# An antibody Fv against a DUF7793 domain-containing protein from Zunongwangia

Target sequence (residues unprefixed): MSIRDGILYITYKPIPELDLRAAKKIVAGRLIFQRHQSYPILCRIQHLKNISDQALDHFATKGSLMTSAVAILTNNDYDQSLALLFRDVHHPQVPVKLFKSELNALAFLQDYK

Starting Fv (heavy chain H:, light chain L:, each numbered sequentially): VH: QVQLVQSGAEVKKPGSSVKVSCKASGGTLSNSYVSWVRQAPGQGLEWMGWIRPTYGETNYAQKFQGRVIITADESSNTAYMELNSLKSEDTAVYYCAKWDPRNLRLSSPKSPSALDIWGQGTMVTVSS VL: DIVLTQTPLSLPVSLGDQASISCRSSQSVLESNGLSFFHWYLQKPGQSPKLLIYKVSNRYSGVPDRFSGSGSGTDFTLKISRVEAEDLGVYFCSQHLFVTHQTFGAGTKLELK

Co-folded model of the target and the binder:
Amino acid sequence: MSIRDGILYITYKPIPELDLRAAKKIVAGRLIFQRHQSYPILCRIQHLKNISDQALDHFATKGSLMTSAVAILTNNDYDQSLALLFRDVHHPQVPVKLFKSELNALAFLQDYK
Amino acid sequence: QVQLVQSGAEVKKPGSSVKVSCKASGGTLSNSYVSWVRQAPGQGLEWMGWIRPTYGETNYAQKFQGRVIITADESSNTAYMELNSLKSEDTAVYYCAKWDPRNLRLSSPKSPSALDIWGQGTMVTVSS
Amino acid sequence: DIVLTQTPLSLPVSLGDQASISCRSSQSVLESNGLSFFHWYLQKPGQSPKLLIYKVSNRYSGVPDRFSGSGSGTDFTLKISRVEAEDLGVYFCSQHLFVTHQTFGAGTKLELK
Repeated sequence: MSIRDGILYITYKPIPELDLRAAKKIVAGRLIFQRHQSYPILCRIQHLKNISDQALDHFATKGSLMTSAVAILTNNDYDQSLALLFRDVHHPQVPVKLFKSELNALAFLQDYK
Repeated sequence: QVQLVQSGAEVKKPGSSVKVSCKASGGTLSNSYVSWVRQAPGQGLEWMGWIRPTYGETNYAQKFQGRVIITADESSNTAYMELNSLKSEDTAVYYCAKWDPRNLRLSSPKSPSALDIWGQGTMVTVSS
Repeated sequence: DIVLTQTPLSLPVSLGDQASISCRSSQSVLESNGLSFFHWYLQKPGQSPKLLIYKVSNRYSGVPDRFSGSGSGTDFTLKISRVEAEDLGVYFCSQHLFVTHQTFGAGTKLELK
């Protein structure tokens, strides 16, 4: 995780199992890192597998805390499919948009700083 | 009750383009995934791509990448499929079909996640 | 791409017979969330395909209970307990990631002997 120019950058890499317990730890760690400040988030997914339905719900609900918008950056159809499932089925409480280009993702996020 | 009504049959020459329309009535396309699927005479179904009209997002099957353009106009509640550089093997019936994810719960067995509403099909014939 | 192989390609029956159609995928269609986006469609002559069974085993609205779907992983089956005249046509299996990368089997023609 890093913050640059008022945007929070997160990369999700492959892990053996992303269940609710792991999702809770990730969200809690992000909130501590943000120090009670809200940011737009650039979220990069790199071959994320084995994510539970409950983990996705947690990201969509509690994972929206201190978040003004999310841009999800994907480079393959599997990760894109997961991101679409997150946005359209789990209904996160903030604007979420998908991109293949980091430049376009950052342009979207500028409106939410 | 949502219905998809497609534009009429077309006869085209090789090298030209075709644009097929798909108009929804009795509901909106805005909350849907709209897919295009074709069927050559006597052949099976072939997925071409989809659009998410609310976000303008598209995805195309690799076979059609560079030749197909899928668009939507929310104000007219209409989706479009344009196929360029037509060849005789593009002779087929072209279907639009949709699915609405708004009420889908992944754990719910009663929420369809499949193309449940289909247009009537549009015959496109490519011949010299 | 995931290839779906249907067998048989042609299934001659008498009315009242039990029918069984098989579809095998080249890769598992089980998503990380435990769901399989695997469906069956029926196309009657001169008509558009119609959704028959969704998410492996769920009958779509208006589909008679003589139709049943089963399977998991790579092997899926559609059964008709007693074939009626309105059941004749071509049956397609289908799979997709959430909404992307959709493929179809080649179809099975259910026809009278």

All structures and binding outcomes here are computed predictions, not measurements.

## The heavy-chain loops and the target's helices

Trial 1 combines H:Y33N, H:Y55S and H:P101S, one in each heavy CDR, and is a much poorer predicted binder than the starting design, our first reference. Originally, H:Y33 hydrogen-bonds to D88, H:P101 lies against D88, and H:Y55 rests on R87. The variant has no reliable placement on the target. Small polar replacements probably leave this helical patch uncovered, though no single change can be blamed.

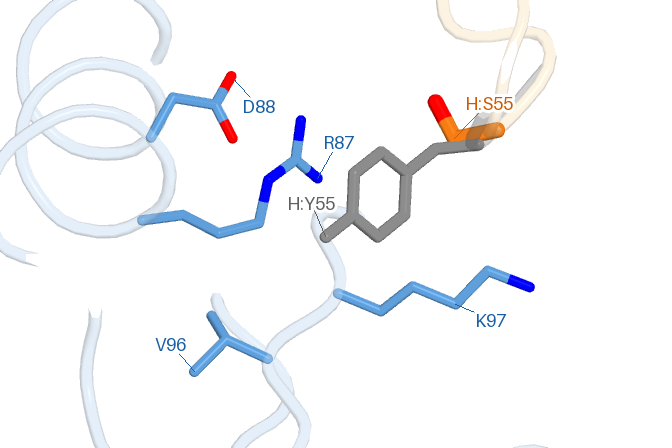
H:Y55S near R87 and D88, overlaid on the reference pose, with the old side chain gray, the new one orange and target residues blue. Each close-up shows one of several predicted models, with close polar atoms joined by dashes; the description keeps to bonds found in a majority of the models.

Trial 2, H:L106Y in CDR-H3, falls far behind in the prediction. The leucine nestles among D53, L85 and V89, whereas the tyrosine variant cannot be positioned with confidence. This partly hydrophobic niche may be too tight for a rigid ring with a hydroxyl.

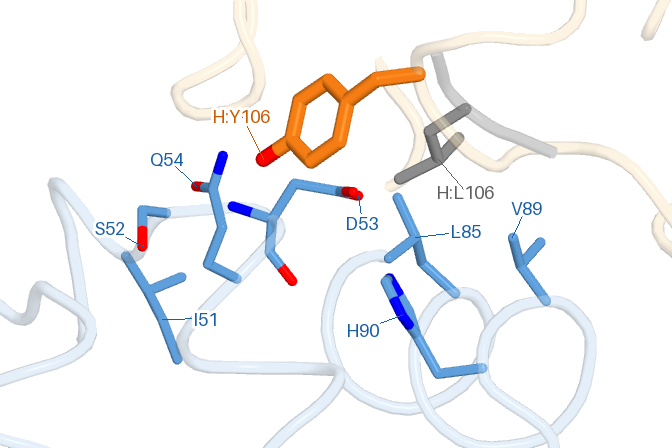
H:L106Y overlaid on the reference pose near D53, L85 and V89.

Trial 3, H:L104F in the same loop, strongly outperforms the reference in silico and replaces it. Leucine only grazes V89, while phenylalanine settles against L85, plausibly burying more nonpolar surface. The effect extends to the light chain: L:L35 now meets Y78, S81 and L82, although L:S32 loosens from N50.

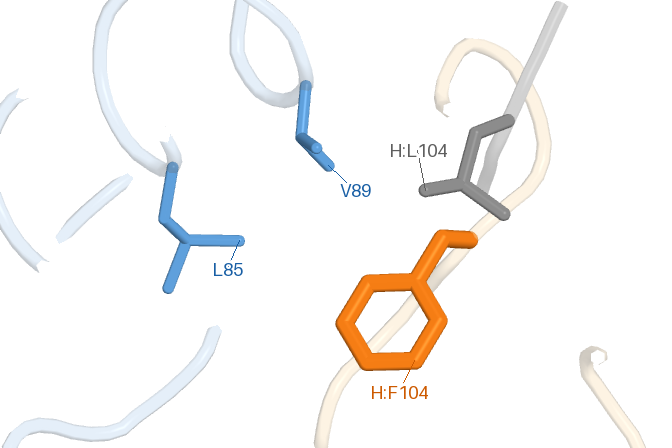
H:L104F beside L85 and V89.

Trial 4, H:S113A, later in CDR-H3, is a poorer predicted binder. Neither side chain touches the target consistently, so the contacts do not explain the result.

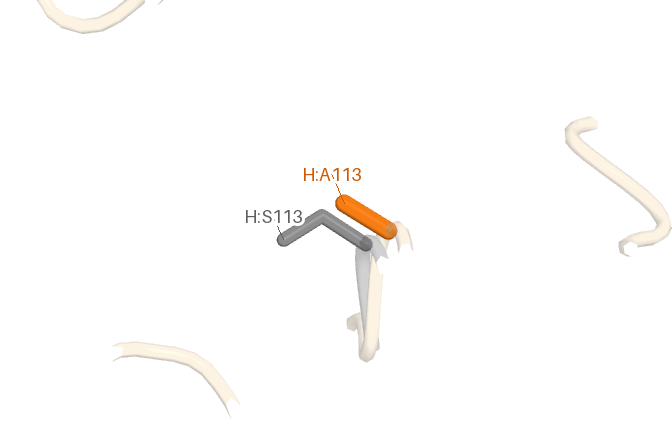
H:S113A, with no target residue close enough to draw.

Trial 5 pairs H:P101A with H:R102F in CDR-H3 and comes out far behind in the prediction. Both original residues skim D88 and V89, with H:R102 also brushing H91, yet the variant has no dependable binding mode. Losing proline's rigidity or exchanging a charge for a ring could unsettle the loop.

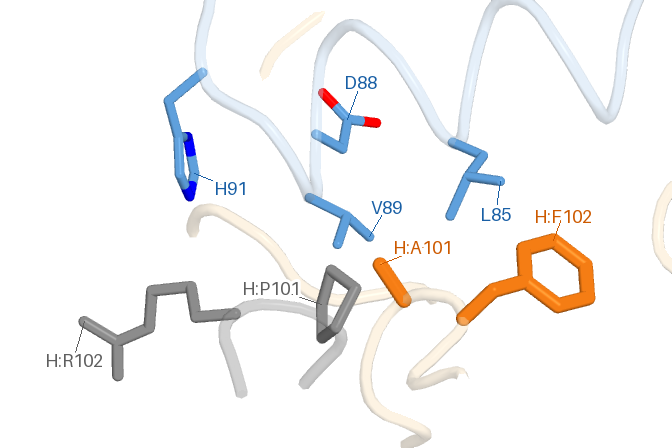
H:P101A and H:R102F overlaid on the reference pose near D88, V89 and H91.

## Across both chains, from the N50 loop to R87

Trial 6 makes H:Y55Q and H:N59R in CDR-H2 and L:S32Q in CDR-L1, and underperforms in silico. H:R59 keeps asparagine's hydrogen bond to Q80 and adds a salt bridge to D77, but approaches the positive K100. L:Q32 meets N50, which serine only grazed, and hydrogen-bonds to Y78 and the L48 and K49 backbone. However, H:Q55 hardly reaches R87, and L:L35 leaves Y78, S81 and L82. The new polar bonds apparently fail to repay the lost packing.

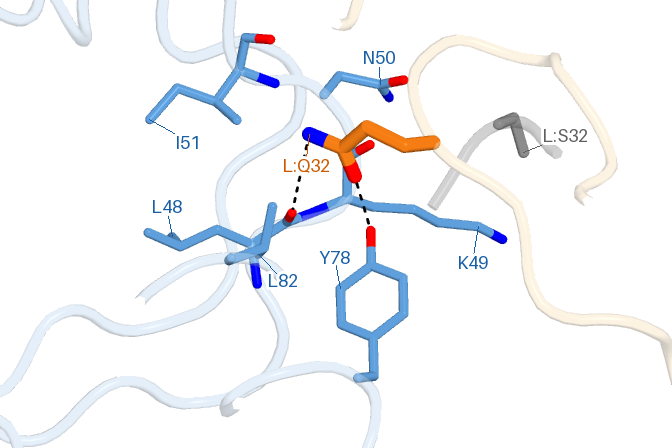
L:S32Q near L48, K49, N50 and Y78, with the reference overlaid on the new pose.

Trial 7, with H:F104Y and H:S107D in CDR-H3 and L:F98I in CDR-L3, is a far poorer predicted binder. H:Y104 still covers L85. H:D107 retains hydrogen bonding to D53 but, unlike serine, brings a negative charge beside it. L:I98 keeps S81 and L85 while trading L84 for Y78 and L82, and L:L35 loses its contacts. Repulsion and rearranged packing are both plausible costs.

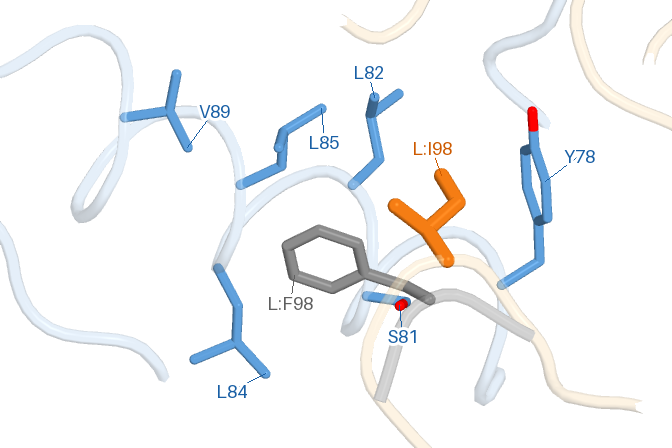
L:F98I among Y78, S81, L82, L84 and L85.

Trial 8 introduces H:R52P in CDR-H2, H:S107W and L:F98D, and underperforms badly in silico. No trustworthy complex emerges. The changes remove the H:R52 salt bridge to D88, the H:S107 hydroxyl near D53, and the L:F98 ring against S81, L84 and L85. An aspartate facing leucines would be costly to bury, but its share is unknown.

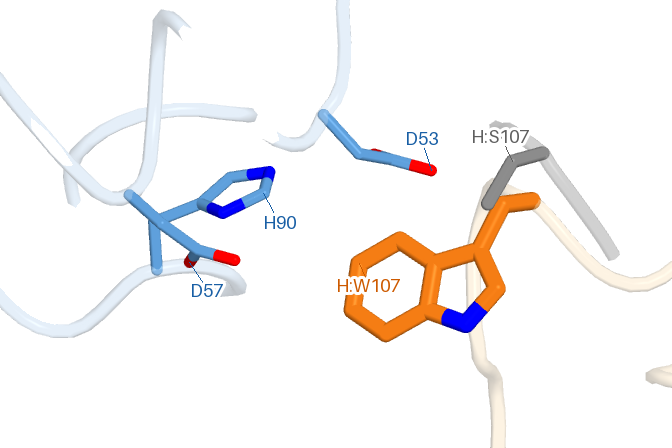
H:S107W overlaid on the reference pose near D53, D57 and H90.

Trial 9, H:R102H with H:R105N in CDR-H3, lands far behind in the prediction. H:H102 brushes only H91, and H:N105 gives up arginine's contacts with D53 and H90. H:F104 also leaves L85, and H:L106 loses its backbone hydrogen bond to D53. The long, positive arginines may help seat this loop near the target's aspartates.

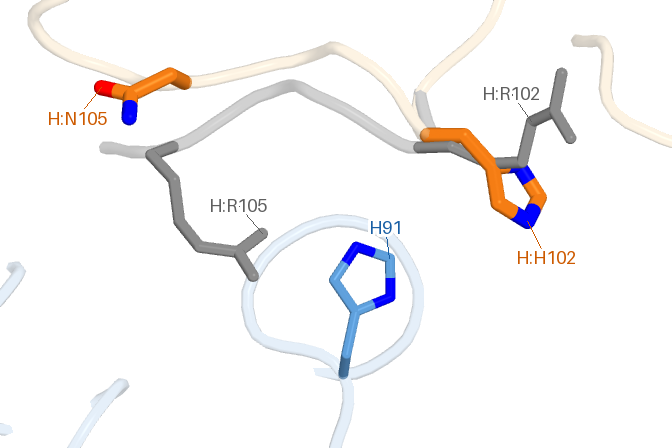
H:R102H and H:R105N near H91, with the reference overlaid on the new pose.

Trial 10 makes H:Y55H and H:E57D in CDR-H2, giving a better predicted binder that becomes the reference. Histidine lies against R87 as tyrosine did and adds a hydrogen bond, while the shorter aspartate preserves the salt bridge to R87. Elsewhere, H:L106 closes on D53 and L:T100 on D77. The pair seems to fit the arginine more snugly, though neither change is tested alone.

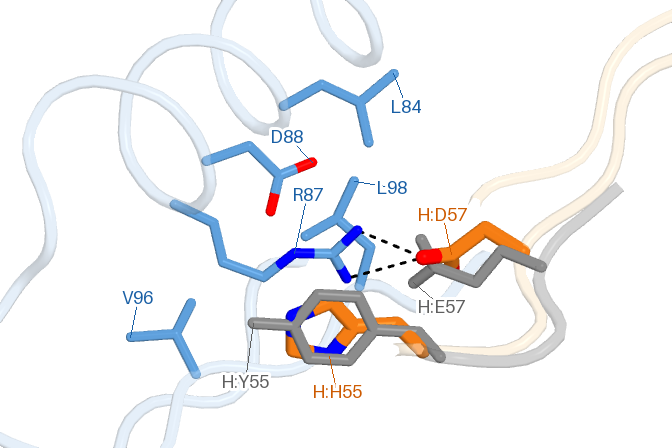
H:Y55H and H:E57D around R87, with L84 and D88 nearby.

Trial 11 combines H:R52Q with L:G34I in CDR-L1 and L:H101N in CDR-L3. It comes out ahead in the prediction, and all three changes enter the reference. Glutamine surrenders the salt bridge to D88 but removes a positive charge beside R87. L:I34 reaches N50, where glycine made no lasting contact, and L:N101 keeps the hydrogen bond to D77. H:Y33, H:P101 and H:L106 gain contact with L84, V89 and I51, respectively. Reduced repulsion and added packing may both contribute.

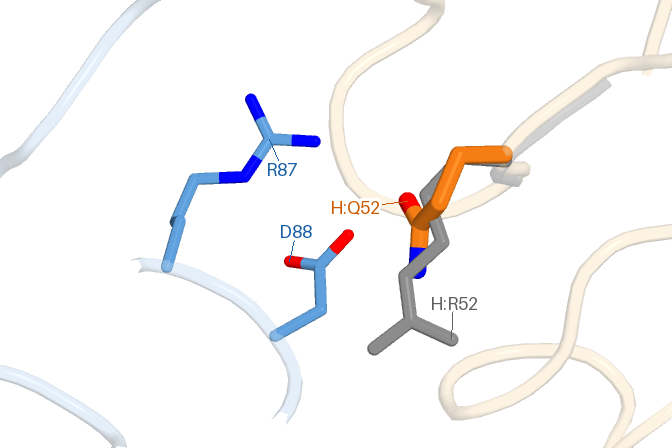
H:R52Q beside R87 and D88.

## Around D77, Y78 and the neighbouring helical face

Trial 12, L:N101Q, is level with the reference in the prediction and is not kept. The longer amide still hydrogen-bonds to D77 and now also leans on it, suggesting that either length can supply the polar partner.

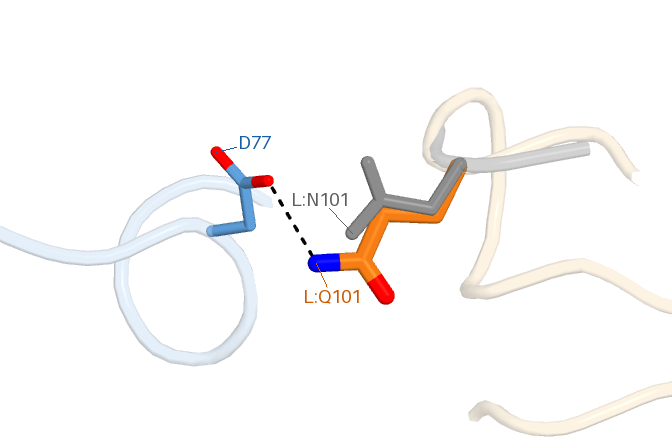
L:N101Q beside D77.

Trial 13, with H:D57W, H:N59K and L:F98Y, is a much poorer predicted binder. H:W57 touches the target's L98 but abandons the R87 salt bridge. H:K59 replaces hydrogen bonds to D77 and Q80 with a salt bridge to D77. L:Y98 keeps phenylalanine's packing and adds a hydrogen bond to D88. Leaving R87 without its acid is a likely cost, as is losing the contacts to L84, V89 and I51 gained in trial 11.

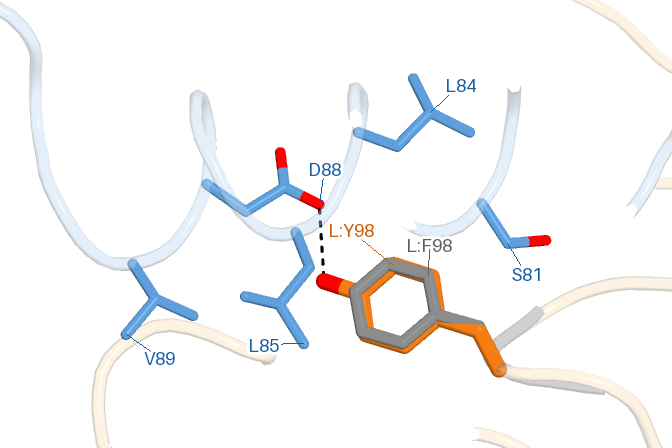
L:F98Y near S81, L84, L85 and D88.

Trial 14 pairs H:P101V with L:L35T in CDR-L1 and underperforms in silico. Valine touches V89 as proline did, but threonine holds only Y78, where leucine also spanned S81 and L82. L:N33 slips off Y78 as well. The shorter, more polar side chain probably underfills this patch, although the loss of proline may matter too.

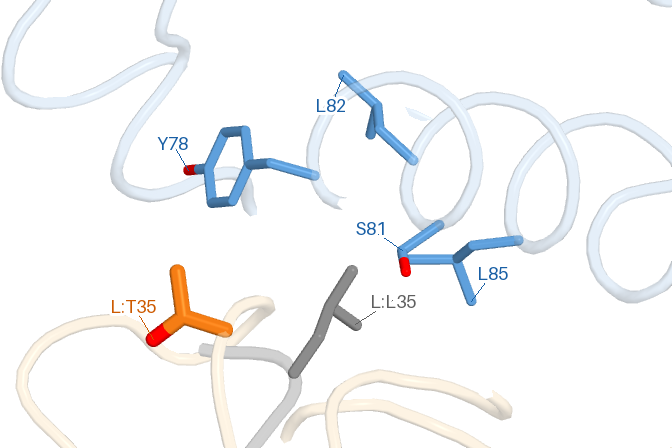
L:L35T near Y78, S81 and L82.

Trial 15, L:I34M, leaves predicted binding about the same, so isoleucine stays. Methionine touches I51 instead of N50, while H:L106 loses I51. The exchange appears to even out.

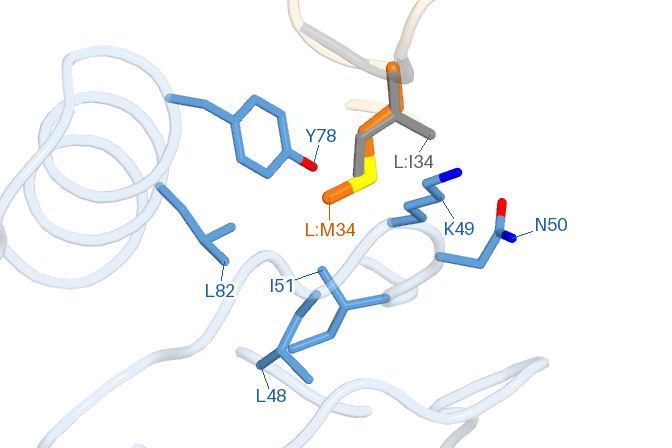
L:I34M beside N50 and I51.

Trial 16, H:Y33R in CDR-H1, finishes far behind in the prediction. Tyrosine covers L84 and D88 and hydrogen-bonds to the latter; arginine scarcely reaches either, despite a charge complementary to D88. L:V99 gains contacts, but H:N59 loses Q80, H:P101 loses V89 and L:L97 loses Y78. Consistent with trial 1, this site seems to need a ring with a polar tip.

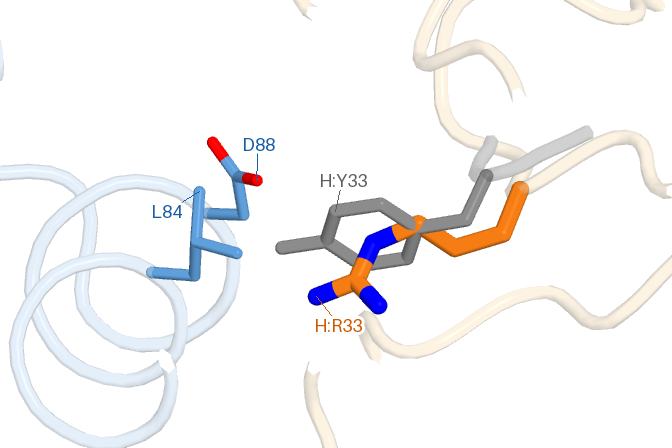
H:Y33R beside L84 and D88.

## What this target wants from a binder

The best design is that of trial 11, carrying H:R52Q, H:Y55H, H:E57D, H:L104F, L:G34I and L:H101N. It is a far better predicted binder than the start, with a confidently modelled interface.

Final sequence: VH: QVQLVQSGAEVKKPGSSVKVSCKASGGTLSNSYVSWVRQAPGQGLEWMGWIQPTHGDTNYAQKFQGRVIITADESSNTAYMELNSLKSEDTAVYYCAKWDPRNFRLSSPKSPSALDIWGQGTMVTVSS VL: DIVLTQTPLSLPVSLGDQASISCRSSQSVLESNILSFFHWYLQKPGQSPKLLIYKVSNRYSGVPDRFSGSGSGTDFTLKISRVEAEDLGVYFCSQHLFVTNQTFGAGTKLELK

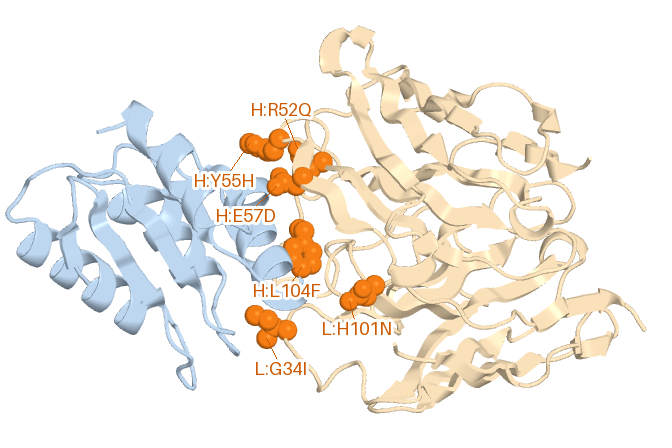
The final complex, with the target pale blue, the binder pale orange and the changed side chains as orange spheres.

The predictions favor hydrophobic cover along the helical face from Y78 to V89: phenylalanine at H:104 against L85, phenylalanine at L:98 over S81, L84 and L85, leucine at L:35 across Y78 and L82, and leucine at H:106 between L85 and the I51–D53 segment. Tyrosine at H:33 serves both L84 and D88.

Around this core, they favor matched polar partners: histidine and aspartate at H:55 and H:57 for R87, asparagine at H:59 for D77 and Q80, an amide at L:101 for D77, and serine at H:107 for D53. L:34 accepts isoleucine or methionine.

The single changes to avoid are H:L106Y, H:Y33R and H:S113A. Combined changes argue less directly against placing an acid beside D53, removing the acid facing R87, shrinking L:L35, or replacing H:P101 and the nearby arginines. Extra hydrogen bonds or salt bridges do not rescue predicted binding in the variants that lose core packing.